The target was acyl carrier protein, a small helical protein that carries growing acyl chains between enzymes. The site was a mostly helical surface, with exposed hydrophobic side chains bordered by charged ones.

Target sequence: MDKLKAIFAEVLDIDIEDVKDSTERDVIDEWDSFSHLMLINELENRLKIKFTMDEVESIKTFKDLEKTVSKKC

The starting design was an 88-residue minibinder: SRPPTKPQLLALLSLIFSLIAGVPDEEEALRKVDASFDLFRQRLKRLRALGIEYEDVRGEIEDAADEEFSPGQAKVKQAALAKVAEAQ

Co-folded model of the target and the binder:
């Protein structure tokens, strides 16, 4: 949890204190389609996990990301 | 946020190939290739903003596809490469 939130905030260049479960892709400017793929790439590299295309497409909120990453760790 | 670098942009193209290569059904994989046109176009556009044309990185893109797709996925690989070339 804390590690994921830290990576998320670092990649998106936002304050970790601003990251909420409801933080939503394509709502905040910092999390758009480009930065989403950067985030996925970074998480795969740092956490040694792989995402599927369906997972990448379906992650909309930070909570979605957390649930998906939890399944793979 | 920092502007993307050339290595980052190429890594993202490689990621798109990897995601498509992970789709087990060939017909679905081919549909995902078609759906990836805008993703490919966005990445090539950002490379052009750095002064890098498709022709400058074509070999690197082809190498990435060779790495991510298995020999048994040649049809999907060639479709993905054609889509990138179309998206430039």
């Amino acid at each position: 949890m804390d590690k994921l939130k830290a990576i998320f905030a670092e990649v998106l260049d936002i304050d970790i204190e601003d990251v909420k479960d409801s933080t939503e892709r394509d709502v905040i400017d910092e999390w758009d389609s480009f930065s989403h793929l950067m985030l996925i790439n970074e998480l795969e590299n740092r956490l040694k996990i792989k995402f599927t295309m369906d997972e990448v497409e379906s992650i909309k909120t930070f909570k979605d990301l957390e649930k998906t990453v939890s399944k793979k760790c | 946020s920092r502007p993307p670098t050339k290595p980052q942009l190429l890594a993202l193209l490689s990621l798109i190939f990897s995601l498509i290569a992970g789709v087990p059904d060939e017909e679905e994989a081919l549909r995902k290739v078609d759906a990836s046109f805008d993703l490919f176009r966005q990445r090539l556009k950002r490379l052009r903003a750095l002064g890098i044309e498709y022709e400058d990185v074509r070999g690197e893109i082809e190498d990435a596809a060779d790495e991510e797709f298995s020999p048994g996925q040649a049809k999907v690989k060639q479709a993905a490469l054609a889509k990138v070339a179309e998206a430039q």

All structures and binding effects here were computed, not measured, and may be mistaken.

In the starting model, the binder's first helix laid Leu9, Leu12, Leu15, Ile16 and Leu19 across the site, from target Phe34 at one end to target Met53 at the other. The second helix added contacts at both ends. Each design was made by mutating the best binder so far, the reference, and was compared with it.

The first design carried Phe37Leu, at a second-helix position with no steady hold on the target. Predicted binding was much weaker, and the binder could no longer be placed reliably. The interface contacts did not explain why.

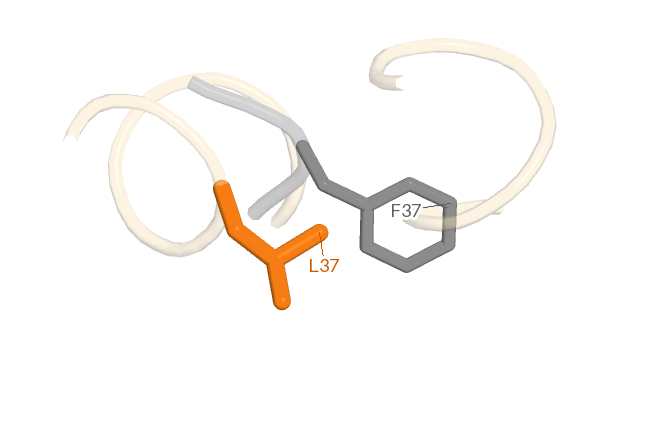
Phe37Leu is shown with the old side chain gray and the new one orange; target residues, blue in close-ups, are too distant to appear here. Each close-up shows one of several predicted models, with close polar atoms joined by dashes; some don't hold up in repeat predictions, and the text doesn't count them.

Leu12Ala changed a first-helix residue that lay against target Phe34, Leu37 and Met38. The calculation strongly disfavored it and found no convincing bound arrangement. Alanine was probably too small to cover the hydrophobic patch that leucine had spanned.

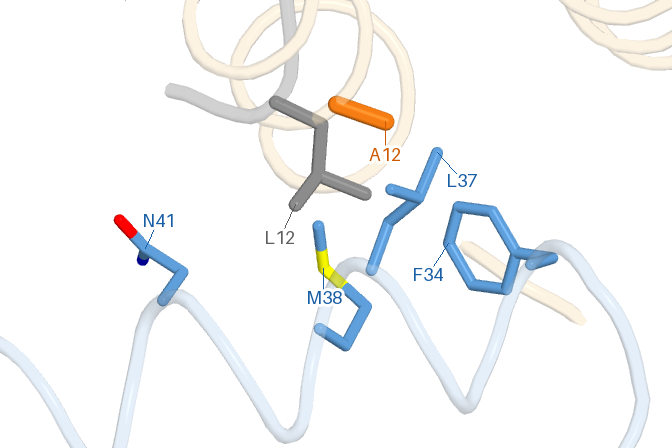
Leu12Ala is shown with target Phe34, Leu37, Met38 and Asn41.

Arg46Ile replaced a second-helix arginine that rested on target Phe34. The predicted effect was strongly negative, leaving the binding mode uncertain. Arginine can lay its long chain and flat charged group against an aromatic ring, which a short, branched isoleucine may have been unable to match.

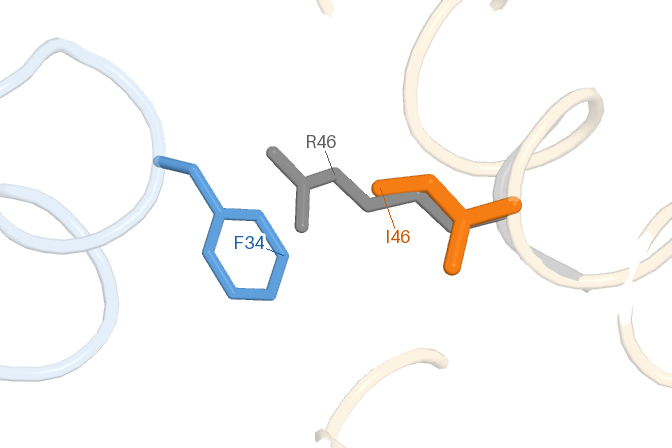
Arg46Ile is overlaid on the reference pose beside target Phe34.

Leu19Ile altered the first-helix residue touching target Thr52, Met53 and Val56. This design underperformed badly in silico, with no well-defined complex. Since the two side chains are isomers, the result suggested that shape mattered here as well as hydrophobicity.

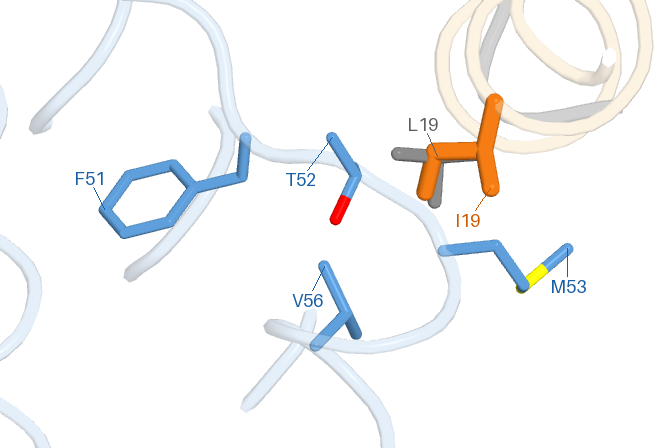
Leu19Ile is overlaid on the reference pose with target Phe51, Thr52, Met53 and Val56.

Leu13Phe+Ser18Arg+Asp63Lys changed two residues in the first helix and one in the third, none in steady contact with the target. Predicted binding was much stronger, and this became the reference. Arg18 formed a salt bridge with target Glu44, hydrogen-bonded to the backbone of target Phe51 and lay against target Lys50 despite their like charges. Binder Val23 also gained contact with target Met53. Phe13 and Lys63 did not engage the target, so Arg18 was the likeliest contributor, although the mutations were not introduced separately.

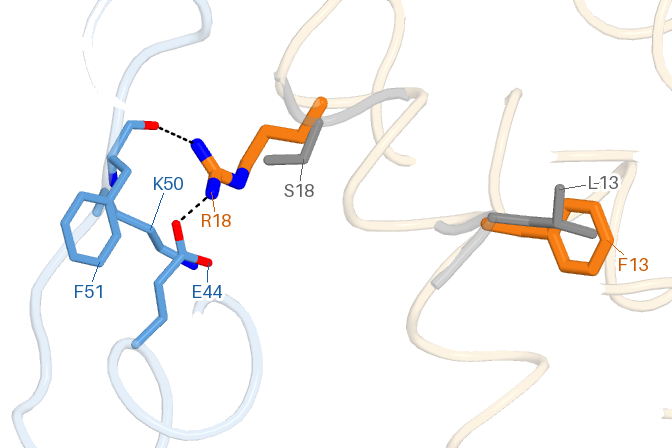
Ser18Arg and Leu13Phe are shown with target Glu44, Lys50 and Phe51.

Ala11Phe+Leu15Ser+Arg46Glu involved the first two helices. Ala11 had grazed target Asn41, Leu15 had covered target Leu37, Ile40 and Asn41, and Arg46 had leaned on target Phe34. The combination was computed to be highly unfavorable and gave no dependable pose. Crowding at position 11, lost hydrophobic cover at 15 or charge reversal at 46 could each have contributed.

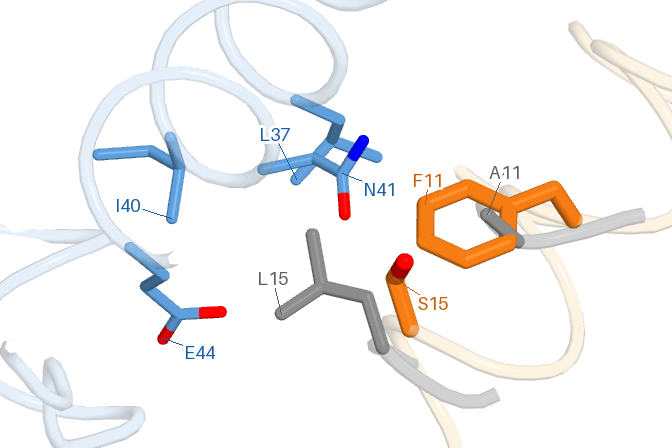
Leu15Ser and Ala11Phe are shown with target Leu37, Ile40, Asn41 and Glu44.

Phe37Leu was then tried in the current reference, where binder Phe37 still had no steady target contact. The calculation favored it, and it was carried forward. The leucine did not engage the target either, but binder Gln42 gained a hydrogen bond to target Ser33. The second helix may have settled differently in a way that only the updated binder could accommodate, though the contacts did not establish why the earlier outcome was reversed.

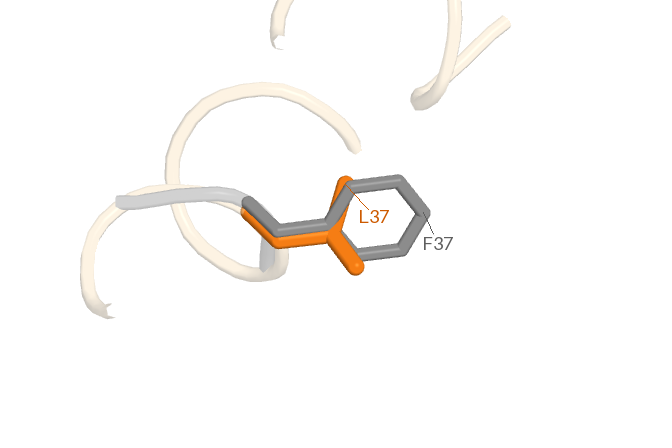
Phe37Leu is shown with no target residue near enough to draw.

Lys32Ile replaced a second-helix lysine that touched target Met53 and formed a salt bridge with target Glu57. Predicted binding was far weaker. Isoleucine kept the methionine contact but lost the salt bridge, which probably cost more than was gained when binder Glu28 ceased to sit near the like-charged target Asp54.

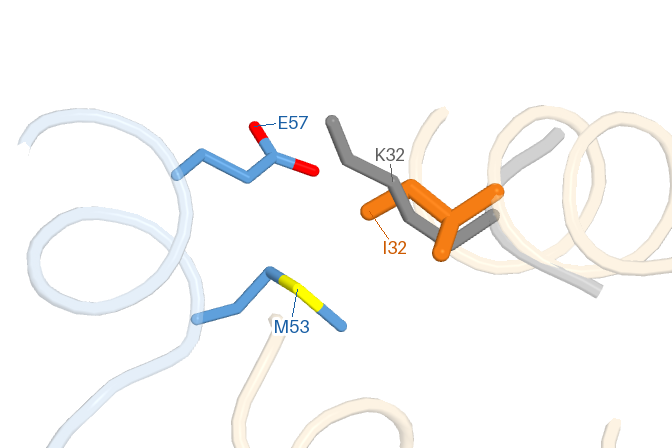
Lys32Ile is shown with target Met53 and Glu57.

Leu9Gly changed a first-helix residue that sat against target Phe34. The predicted effect was large and negative. Glycine made no lasting contact, and the binder's N-terminal loop also let go, Ser1 from target Asp13 and Pro4 from target Phe34. Removing the side chain and making the helix more flexible probably loosened this whole end.

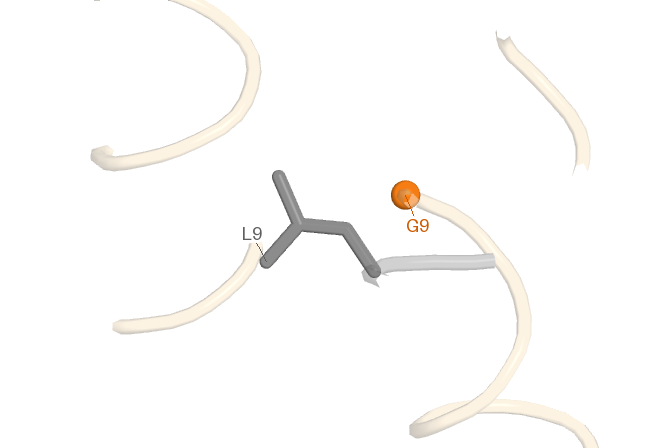
Leu9Gly is shown with the old binder laid onto the new pose and no target residue in drawing range.

Arg18Met exchanged the first-helix arginine that bonded to target Glu44 and the Phe51 backbone, close to target Lys50. It was strongly disfavored by the calculation, which could not position the binder with confidence. Methionine is long but has no charge or side-chain hydrogen-bond donor, suggesting that length alone was insufficient.

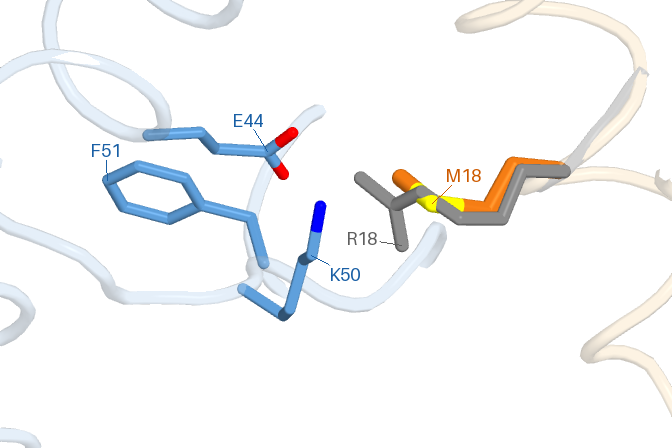
Arg18Met is overlaid on the reference pose with target Glu44, Lys50 and Phe51.

Arg43Ile changed a second-helix residue lying on target Phe34 and Leu37. The design far outperformed the reference in silico and took its place. Ile43 retained only the contact with target Phe34, while binder Leu39 now reached target Ser33. A compact nonpolar side chain may have avoided partly burying a charge on this hydrophobic patch and let the helix sit more snugly.

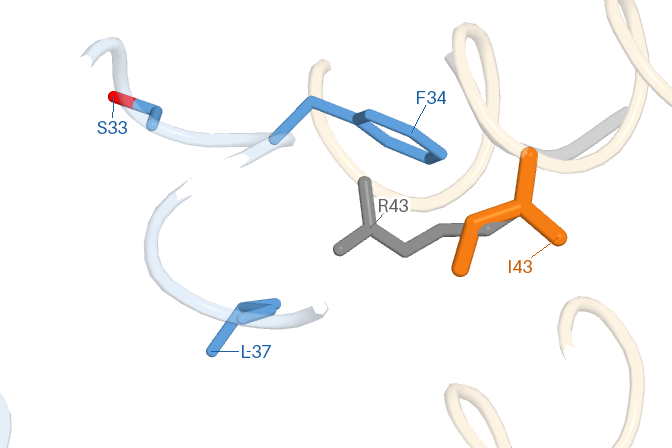
Arg43Ile is shown with target Ser33, Phe34 and Leu37.

Arg18Leu returned to the arginine that engaged target Glu44, Lys50 and Phe51. Predicted binding was much weaker. Leucine only brushed target Lys50, with neither salt bridge nor hydrogen bond. Together with the methionine result, this pointed to the charged head as the valuable part of Arg18.

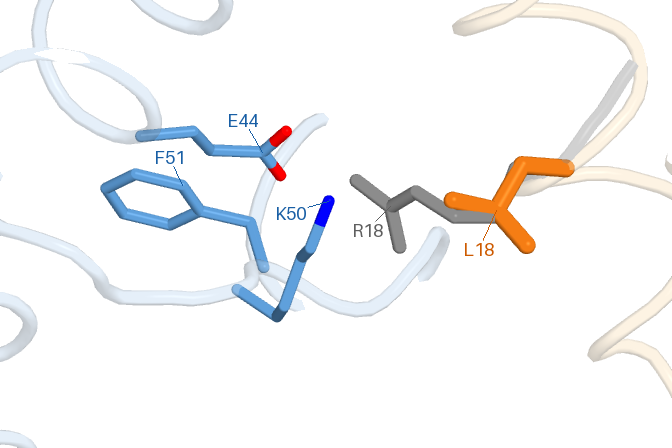
Arg18Leu is shown with target Glu44, Lys50 and Phe51.

Lys6Val+Pro7Glu+Glu86Ala changed two residues early in the first helix and one in the fourth, all without steady target contacts. The predicted effect was about neutral, and the reference was retained. The new residues also stayed off the target, which probably explained the indifference.

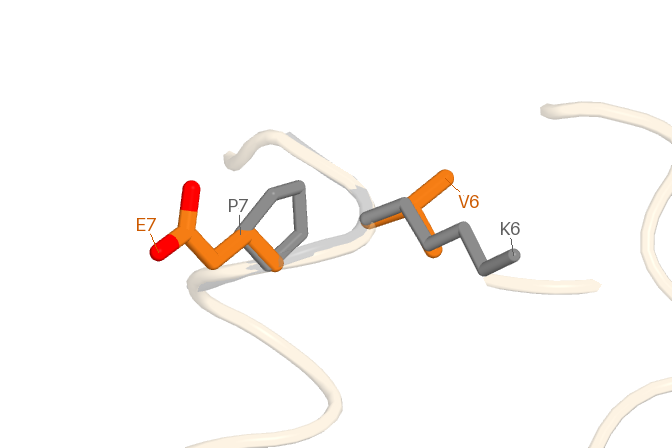
Lys6Val and Pro7Glu are shown with no target residue close enough to include.

Ile20Val shortened a first-helix side chain that only skimmed target Met53. Predicted binding was essentially unchanged, and the mutation was not kept. Valine made the same glancing contact, so the extra carbon apparently mattered little.

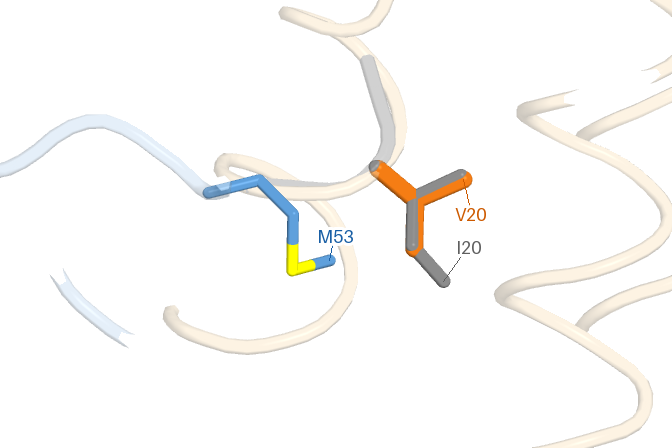
Ile20Val is shown beside target Met53.

Leu19Glu revisited the leucine seated on target Thr52, Met53 and Val56. It was computed to be very unfavorable. Glutamate kept only the Val56 contact and brought its negative charge near target Glu57. Binder Arg18 also stopped resting on target Lys50, while binder Glu28 was no longer near target Asp54. Lost hydrophobic fit and the new repulsion were the likely causes.

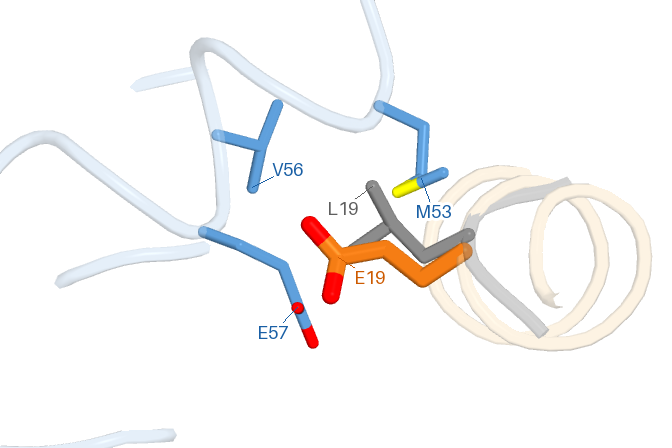
Leu19Glu is shown with target Met53, Val56 and Glu57, the old binder laid onto the new pose.

Ser1Thr altered the binder's N-terminal residue, which touched target Asp13 and made a backbone hydrogen bond to it. The design performed about equally in silico and was not adopted. Threonine kept the contact without the hydrogen bond, suggesting that this bond contributed little.

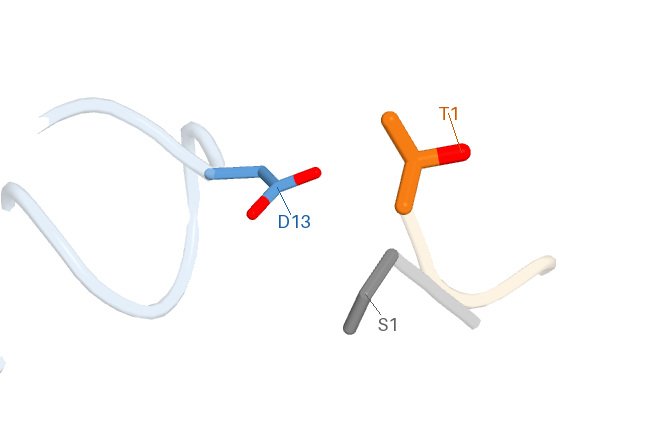
Ser1Thr is shown beside target Asp13.

Leu19His+Lys32Ile+Gln42Phe changed three interface residues. Leu19 had covered target Thr52, Met53 and Val56, Lys32 had engaged target Met53 and Glu57, and Gln42 had rested on target Phe34. Predicted binding was far weaker, and no credible complex emerged. Lys32Ile had already been costly alone, as had other replacements of Leu19, so both probably contributed. The effect of Gln42Phe could not be separated.

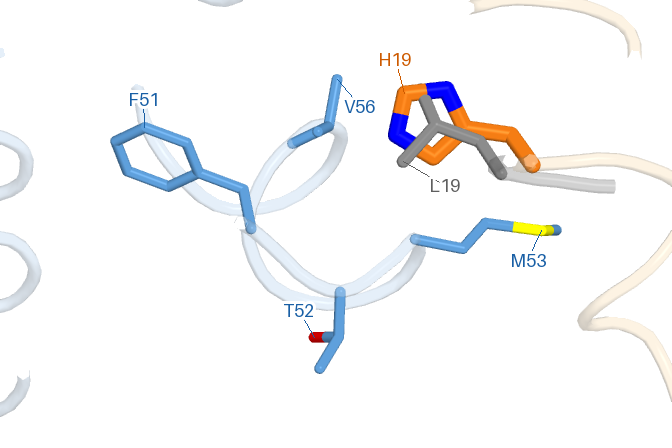
Leu19His is shown with target Phe51, Thr52, Met53 and Val56.

The best design overall carried Leu13Phe+Ser18Arg+Phe37Leu+Arg43Ile+Asp63Lys. It far outperformed the starting design in silico, and its interface was modelled with confidence.

Final sequence: SRPPTKPQLLALFSLIFRLIAGVPDEEEALRKVDASLDLFRQILKRLRALGIEYEDVRGEIEKAADEEFSPGQAKVKQAALAKVAEAQ

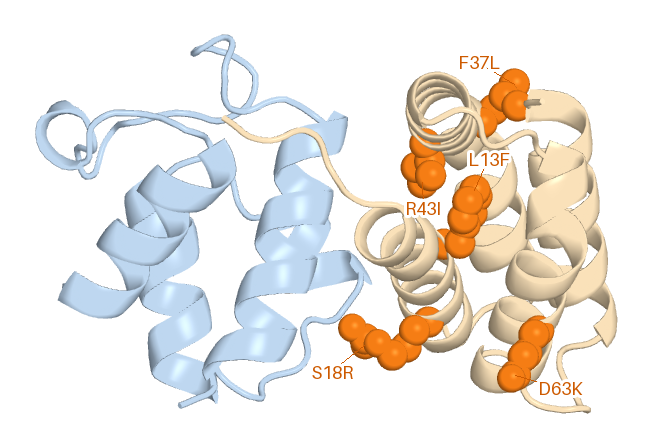
The whole final complex is shown with the target pale blue, the binder pale orange and side chains that differ from the start as orange spheres.

For this target, the predictions favored a hydrophobic stripe on the binder's first helix. Leu9, Leu12, Leu15 and Ile16 covered the patch around target Phe34 and Leu37, and Leu19 fitted against target Thr52, Met53 and Val56. Beside target Phe34 the preference depended on position, with isoleucine favored over arginine at binder position 43 and the reverse at 46. At the acidic rim, the predictions favored long, positively charged side chains: Arg18 for target Glu44 and the Phe51 backbone, and Lys32 for target Glu57.

The calculations argued against shrinking binder Leu9 or Leu12, changing the branching or charge of Leu19, and replacing either salt-bridging residue with a nonpolar one. Small changes at the fringe were tolerated, but lying outside the interface did not make a position neutral: leucine at binder position 37 was favored only once Leu13Phe+Ser18Arg+Asp63Lys was in place.